Nanobody mutations at the helical face of ribosomal protein bS20

The surface covered by this nanobody is a mostly helical patch of the bacterial small ribosomal subunit protein bS20, where basic side chains and glutamines lie among aliphatic ones. All structures and binding effects described here are computed, and none is measured.

Target sequence: MAHHKSAIKRLKTNEKSRVRNHSAKSRCRTLEKNLRAAVQSGKKNEAETQLQVVQKALDQARSHGILKAETVSRKKGRLMKLVNQLTA

Starting nanobody: QVQLQESGGGLVQAGGSLRLSCAASERISDDYVMGWFRQGPGKEREFAAAITGIEDITYYADSVKGRFTISRDNDKNTVYLQMNSLKPDDTAVYYCAASRRIAYFRRGLVGNIDYWGQGTQVTVSS

Co-folded model of the target and the binder:
């Protein structure tokens, strides 16, 4: 009885984590798309604002173990370079 | 020191197509924006198209939008300009260019461009 309830608890916890991870990855992809659109349109202030939003979302995904630290560091570096090519 | 070499220029009838290539002598950092300027007879050198090294974001002058397509191969050493629906007004020397700023291309700040090719002539006959 007790180990059956532990198994049910683990299944619910695993599903909750899976949904959260998918949503976080999807949010990161959407925010990166929005940043690329801002750079494409040449909107300097929008691009700088979107960069901060993307960086925060990537850092949150890293801290939750959703994205590897190396992946996040590489993405942030590349996106920073992209925005710098527009703004300075 | 990076050297840029254009090829693919020539004579073409109006409505025709040409594909320009720009090869760099060595791999260029993805920090660089690469692109094309052109200089028609008696005119100043003007921006035509550019592509970023990061995310392949493209920009075009209004006069070429929808007709020209800039692209880059996967190794980032070569940039292409596919020119379709060519008009006599497209007659110019086309110069490959590289610089670290998108604005230097879009605003036509030729004095701020880091590297220039020698140019290739495109002539569009009516």
């Amino acid at each position: 009885m007790a180990h059956h309830k532990s198994a049910i608890k683990r299944l619910k916890t695993n599903e909750k984590s899976r949904v959260r991870n998918h949503s976080a990855k999807s949010r990161c992809r959407t925010l990166e798309k929005n940043l690329r659109a801002a750079v494409q349109s040449g909107k300097k202030n929008e691009a700088e604002t979107q960069l901060q939003v993307v960086q925060k979302a990537l850092d949150q995904a890293r801290s939750h173990g959703i994205l590897k630290a190396e992946t996040v560091s590489r993405k942030k570096g590349r996106l920073m370079k992209l925005v710098n090519q527009l703004t300075a | 020191q990076v050297q840029l070499q254009e090829s693919g220029g020539g004579l073409v009838q109006a409505g025709g197509s040409l594909r320009l290539s720009c090869a760099a002598s060595e791999r260029i950092s993805d920090d660089y924006v690469m692109g094309w300027f052109r200089q028609g007879p008696g005119k100043e050198r003007e921006f035509a198209a550019a592509i970023t090294g990061i995310e392949d974001i493209t920009y075009y002058a209004d006069s070429v939008k929808g007709r020209f397509t800039i692209s880059r191969d996967n190794d980032k050493n070569t940039v292409y300009l596919q020119m379709n629906s060519l008009k006599p007004d497209d007659t110019a020397v086309y110069y490959c260019a590289a610089s670290r700023r998108i604005a230097y291309f879009r605003r036509g700040l030729v004095g701020n461009i880091d590297y220039w090719g020698q140019g290739t002539q495109v002539t569009v006959s009516s």

Residues are numbered sequentially along each chain, without an antibody numbering scheme. In the starting model, the binder's CDR1 faces target Arg78 and Lys81, CDR2 lies across target Arg36, Val39, Gln40 and Leu82, and CDR3 reaches the target's C-terminal end. Mutations are always in the binder. Each candidate is built on and compared with the template, the best design so far.

1. I54F/T58F/I102G changes CDR2 and CDR3. Ile54 rests on target Arg78, Lys81 and Leu82, and the Thr58 backbone hydrogen-bonds to target Gln40. Ile102 lies against target Gln85 and Leu86, with a backbone-to-backbone hydrogen bond to Gln85. Swapping in these mutations is predicted to leave a weaker binder. No reliable pose emerges, and added bulk in CDR2 or the lost side chain in CDR3 could each be responsible.

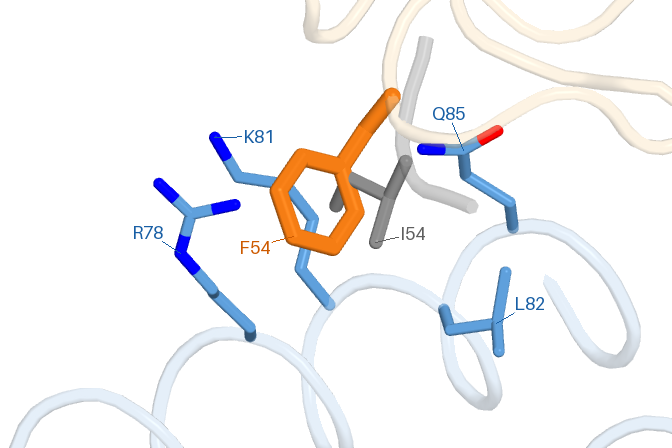
I54F beside target Arg78, Lys81, Leu82 and Gln85, with the old side chain gray, the new one orange and target residues blue. Here and below, any dashes link polar atoms that lie close in one sampled model; the text follows the consensus of the predictions, so the two can differ.

2. Y32F/Y59W alters two aromatic residues. Tyr32 in CDR1 only grazes target Gln85, while Tyr59 in CDR2 leans on target Gln40 and hydrogen-bonds to the Val39 backbone. When the pair is introduced, the modeled complex is much tighter. Phe32 remains marginal, but Trp59 covers both Val39 and Gln40 and hydrogen-bonds to the Gln40 backbone. The broader indole ring is the likelier source of the gain, though it is not tested alone. This candidate becomes the template.

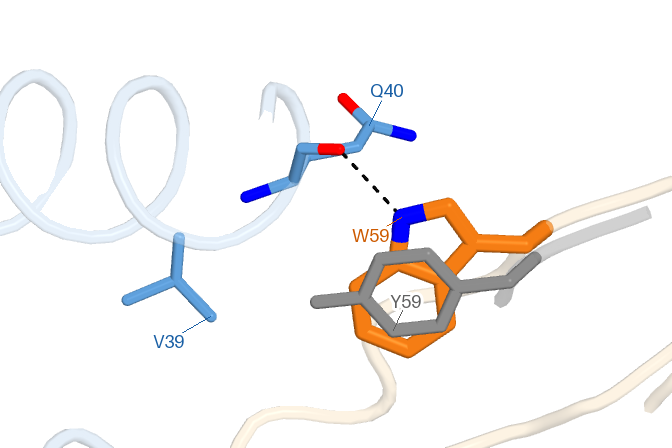
Y59W beside target Val39 and Gln40.

3. D31E/I57D/I102Y spans all three loops. The Asp31 backbone bonds to target Gln85, Ile57 nestles among target Arg36, Val39, Gln40 and Leu82, and Ile102 holds Gln85 and Leu86. This combination is modeled to impair binding severely, and its placement becomes uncertain. A carboxylate against valine and leucine is a plausible cause, as is crowding by tyrosine.

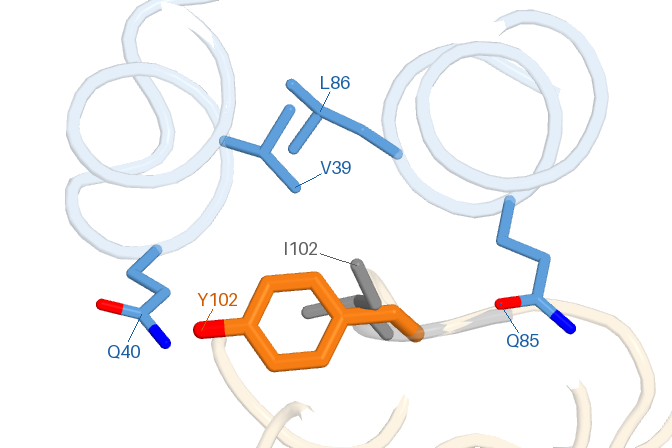
I102Y with target Val39, Gln40, Gln85 and Leu86.

4. D30E lengthens a CDR1 residue that forms a salt bridge with target Arg78 and a backbone hydrogen bond to target Gln85. The variant's predicted binding parallels the template's, so Asp30 stays. Glu30 keeps the salt bridge and lies along Arg78, but lacks the bond to Gln85. The flexible arginine can probably meet an acid of either length.

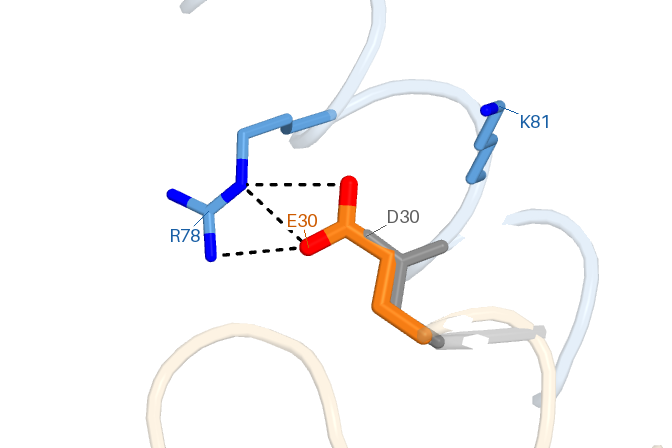
D30E beside target Arg78 and Lys81.

5. D31P/I102V/R106D replaces two residues that hydrogen-bond to target Gln85 through their backbones, along with Arg106 in CDR3, which just brushes target Gln40, Ser41 and Gly42. The swap is expected to leave a far weaker binder. There is no dependable pose to inspect. Proline restricts the backbone, valine offers less packing surface and aspartate reverses a charge, but their effects cannot be separated.

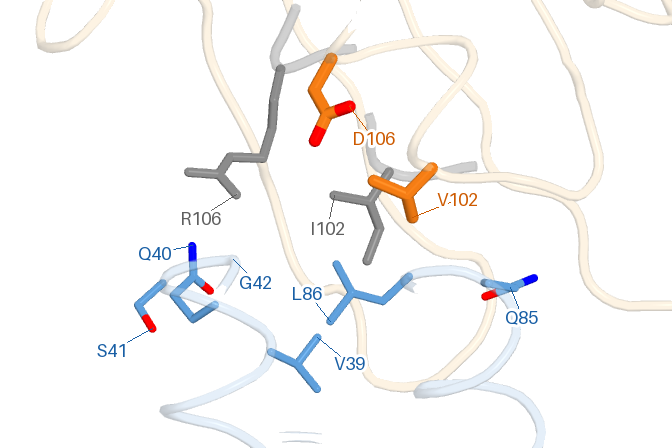
I102V and R106D with target Val39, Gln40, Ser41, Gly42, Gln85 and Leu86.

6. D30L/T52V/I54L affects the Asp30 salt bridge to target Arg78, the Thr52 contact with target Leu82, and the seat of Ile54 on Arg78, Lys81 and Leu82. With these mutations, the computed complex is much weaker and has no settled orientation. Losing the acid beside Arg78 may contribute, although the subtler CDR2 changes could also matter.

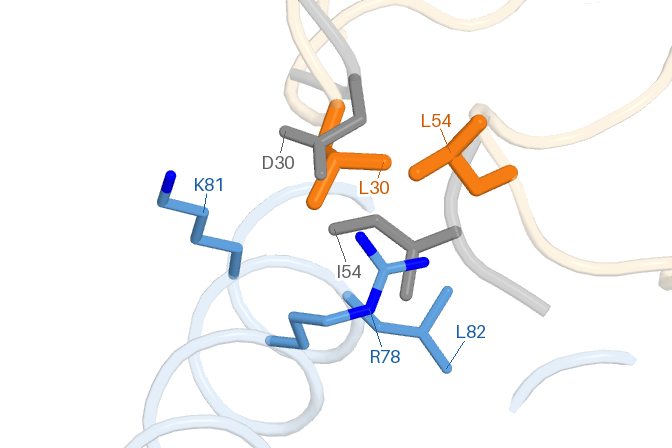
I54L and D30L near target Arg78, Lys81 and Leu82, with the variant laid onto the earlier design's pose.

7. D31E is modeled alone, at a residue whose backbone bonds to target Gln85. It appears to leave predicted binding essentially unaffected, and the template stands. Glu31 retains that bond and adds a contact with target Lys81. A backbone interaction plausibly tolerates a longer side chain, and the result points to the other mutations as the trouble in candidate 3.

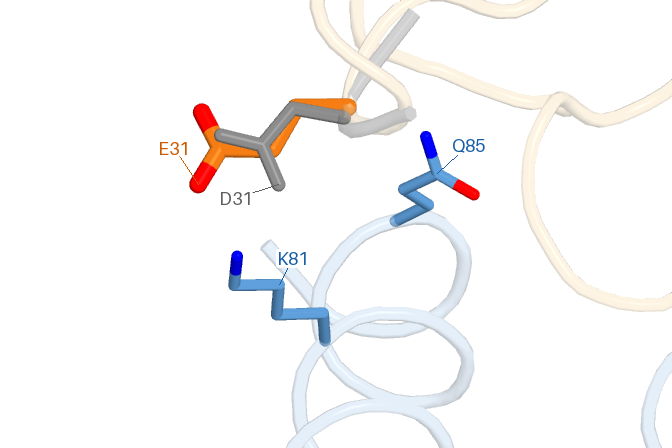
D31E beside target Lys81 and Gln85.

8. I57E puts an acid where isoleucine touches target Arg36, Val39, Gln40 and Leu82. The variant's predicted binding falls far below the template's, with no trustworthy pose. Although Arg36 might seem to invite a salt bridge, the site probably needs nonpolar packing, and burying a carboxylate there would be costly. The same reasoning fits I57D in candidate 3.

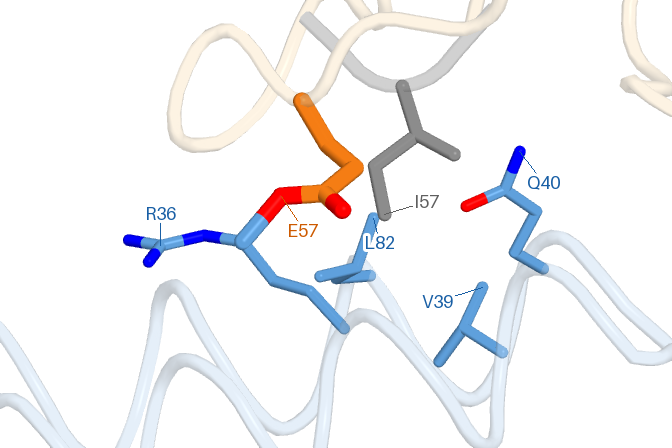
I57E among target Arg36, Val39, Gln40 and Leu82.

9. D30K/T52S/E55I reverses the charge facing target Arg78 and trims the threonine on target Leu82. It also replaces Glu55 in CDR2, which lies against target Arg36, Leu79 and Leu82 and forms a salt bridge with Arg36. Swapping these in is predicted to give a much weaker binder, which cannot be placed with confidence. Repulsion between Lys30 and the basic patch is one possible cause, so this says little about Ile55 itself.

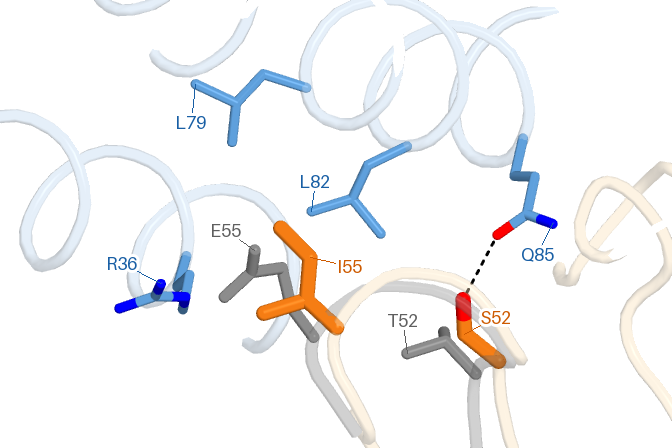
E55I and T52S with target Arg36, Leu79, Leu82 and Gln85.

10. N112G removes a CDR3 side chain that has no lasting contact with the target. When it is introduced, the modeled complex is tighter. Gly112 makes no steady contact either. Elsewhere, Asp31 gains a salt bridge with target Lys81, while Glu55 comes close to the like-charged target Glu32. Glycine may let the loop settle differently, but the contacts offer no direct explanation. This candidate becomes the template.

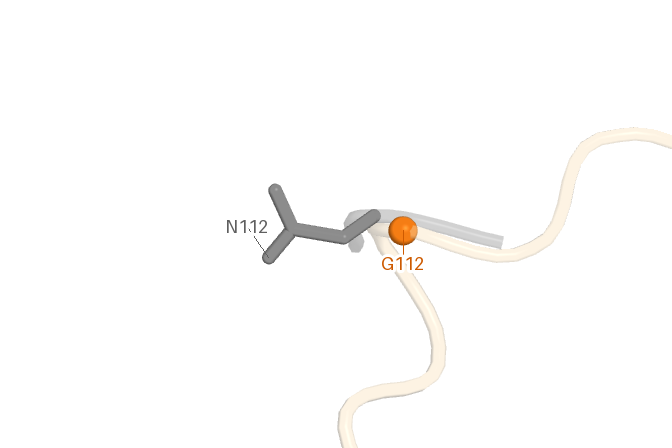
N112G, with no target residue close enough to be drawn.

11. W59N replaces the ring that covers target Val39 and Gln40 and hydrogen-bonds to the Gln40 backbone. In the model, it appears to impair binding greatly, leaving no well-defined pose. Asparagine can donate a hydrogen bond too, so the indole's reach and broad surface are probably what this site needs.

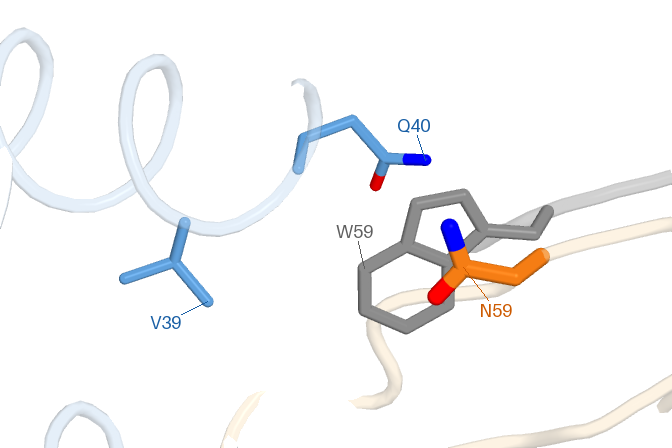
W59N beside target Val39 and Gln40.

12. E55G/W59Y/R101P strips the side chain lying on target Arg36, Leu79 and Leu82, and returns tyrosine to the site on target Val39 and Gln40. It also replaces Arg101 in CDR3, which rests on target Ala88. The variant is predicted to underperform the template badly, and its pose is unresolved. Reduced CDR2 packing and a proline-constrained CDR3 could both contribute.

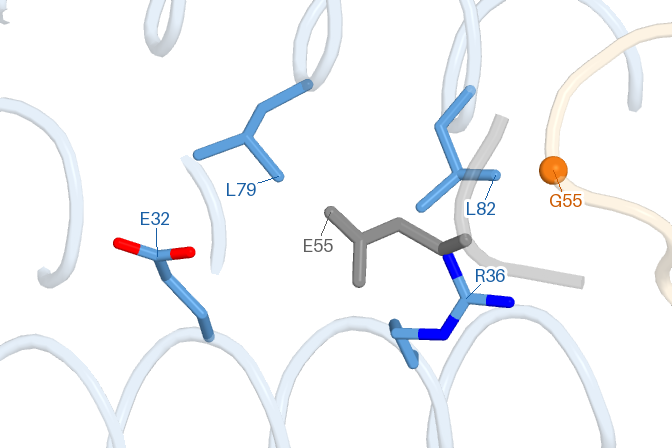
E55G with target Glu32, Arg36, Leu79 and Leu82.

13. E55L/A103L/R106P removes the acid that pairs with target Arg36 but also sits near target Glu32, Leu79 and Leu82. In CDR3, Ala103 has no steady contact and Arg106 only skims target Gln40 to Gly42. Swapping in all three is predicted to leave a stronger binder. Leu55 keeps the packing on Arg36, Leu79 and Leu82, shedding both the salt bridge and the likely repulsion from Glu32. Leu103 reaches target Leu86, Pro106 makes no regular contact, and the Asp56 backbone gains a hydrogen bond to Arg36. A better nonpolar match is a reasonable inference, though no single mutation can be credited. This candidate becomes the template.

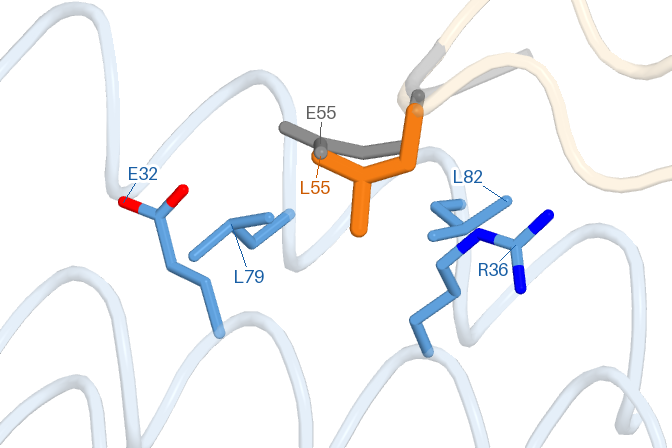
E55L with target Glu32, Arg36, Leu79 and Leu82.

14. I102A shortens the residue that packs against target Gln85 and Leu86 and pairs with the Gln85 backbone. With this mutation, the computed complex is weaker. Ala102 keeps its hold on Gln85 but no longer reaches Leu86. Leu103 picks up target Gly42, and the Asp56 bond to target Arg36 disappears. The isoleucine side chain therefore seems to add something that the backbone bond cannot supply.

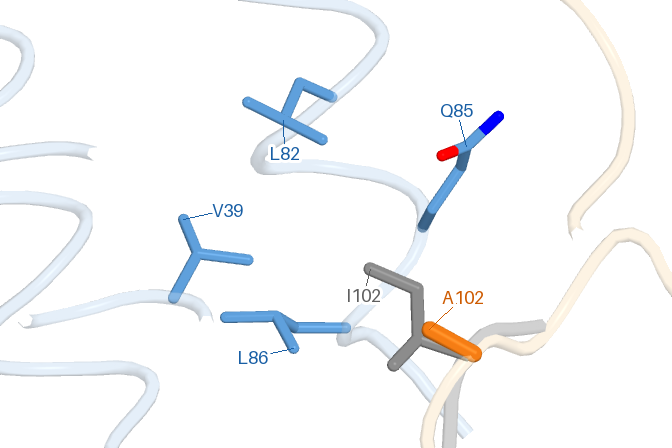
I102A with target Val39, Leu82, Gln85 and Leu86.

15. L55A/W59Y/L103A shrinks Leu55 on target Arg36, Leu79 and Leu82, Trp59 on target Val39 and Gln40, and Leu103 on target Leu86. The combination is modeled to impair binding sharply. Ala55 touches only Arg36, Tyr59 resumes its original contacts, and Ala103 falls short of the target. The Asp56 hydrogen bond is lost as well. Less nonpolar surface is buried, which probably outweighs the easing of a like-charge approach between framework Arg72 and target Arg78.

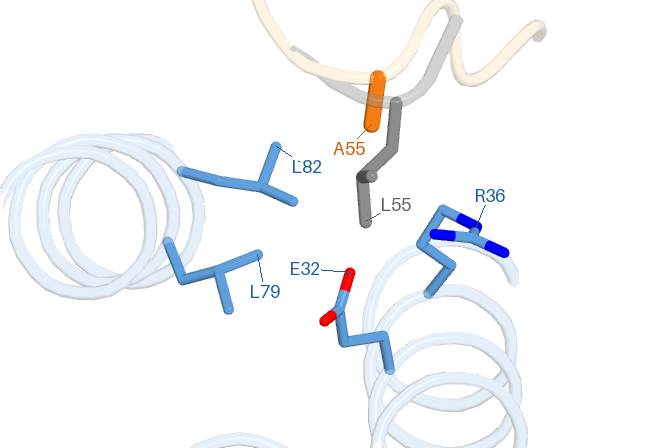
L55A with target Glu32, Arg36, Leu79 and Leu82.

16. L103R puts a charged residue in place of the leucine on target Leu86. The variant's predicted binding roughly matches the template's, and Leu103 is retained. Arg103 finds no stable partner, while Ile54 loses touch with target Lys81 and Trp59 with target Val39. The Leu103 contact thus seems dispensable, which suggests that the CDR2 mutations matter more in candidate 15.

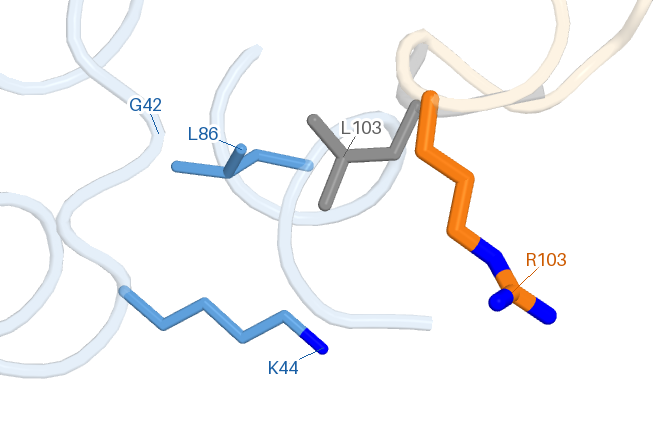
L103R with target Gly42, Lys44 and Leu86.

17. D31N neutralizes the aspartate that forms a salt bridge with target Lys81 and a backbone bond to target Gln85. The swap is expected to leave an about equally good binder, so the template is unchanged. Asn31 hydrogen-bonds to Lys81 and preserves the bond to Gln85. A neutral polar partner apparently serves this lysine well enough.

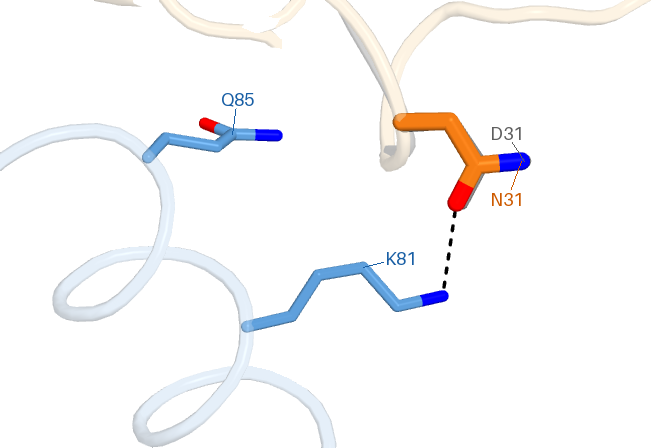
D31N beside target Lys81 and Gln85.

18. L55F/R101E enlarges the residue on target Arg36, Leu79 and Leu82 and reverses the charge of the one on target Ala88. When both are introduced, the modeled complex is far weaker. Phe55 touches the same residues as leucine, but Glu101 leaves Ala88 and only grazes target Gln85 and Thr87. The Asp56 bond and the Trp59 contact with Val39 vanish, and Arg72 no longer sits near Arg78. The ring may displace CDR2, or the acid may be repelled by the target's C-terminal carboxylate.

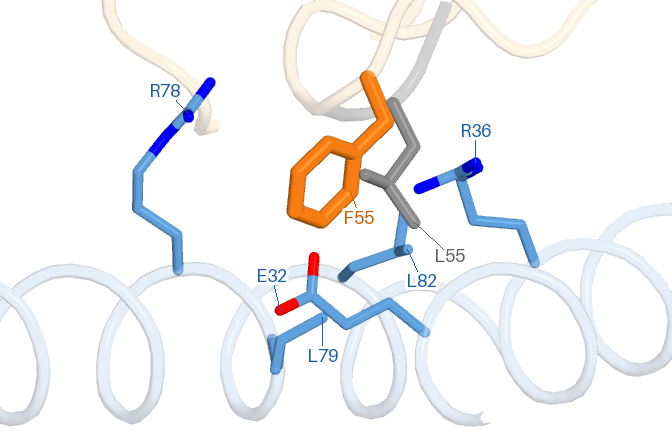
L55F with target Glu32, Arg36, Arg78, Leu79 and Leu82.

19. T52R/L55W/L103R enlarges Thr52 and Leu55, which both touch target Leu82, and replaces Leu103 on target Leu86. The prediction is that binding is heavily impaired, with no credible pose. Since L103R is tolerated alone, crowding around Leu82 by arginine, tryptophan or both is the likelier cause.

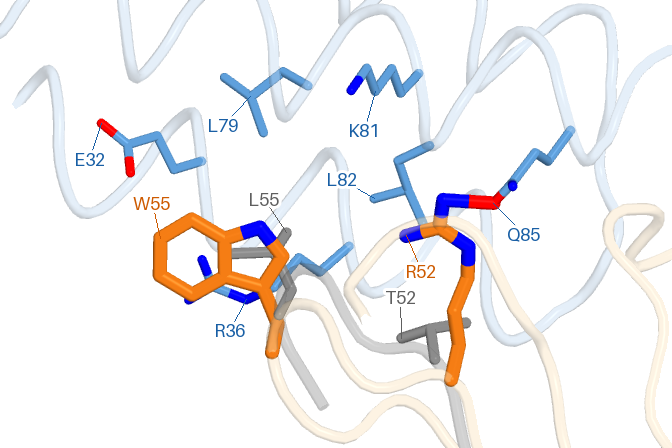
L55W and T52R with target Glu32, Arg36, Leu79, Lys81, Leu82 and Gln85.

The best design overall is candidate 13, which carries Y32F/E55L/Y59W/A103L/R106P/N112G. Its interface is modeled with confidence, and it is predicted to bind far better than the starting nanobody.

Final sequence: QVQLQESGGGLVQAGGSLRLSCAASERISDDFVMGWFRQGPGKEREFAAAITGILDITWYADSVKGRFTISRDNDKNTVYLQMNSLKPDDTAVYYCAASRRILYFPRGLVGGIDYWGQGTQVTVSS

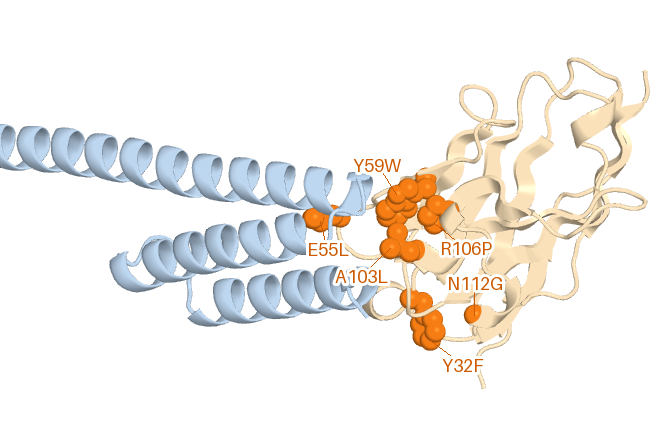
The whole final complex, with the target pale blue, the binder pale orange and the side chains that differ from the start as orange spheres.

For this target, the predictions favor a closely fitted, largely nonpolar CDR2 over target Arg36, Val39, Leu79 and Leu82. Single mutations support isoleucine at binder position 57, tryptophan at 59 over Val39 and Gln40, and isoleucine at 102 in CDR3, against Gln85 and Leu86. Leu55, Thr52, Ile54 and Arg101 also belong to the favored interface, but are only varied in combination. Glycine at 112 is predicted to help without steadily touching the target.

The rim is more forgiving. Binder position 30 takes either acid opposite target Arg78, position 31 takes aspartate, glutamate or asparagine near target Lys81, and position 103 takes leucine or arginine. The predictions argue against an acid at 57, a small polar residue at 59 and truncation at 102. More tentatively, they disfavor losing the acid at 30, adding bulk at 52 or 54, and very small or aromatic side chains at 55.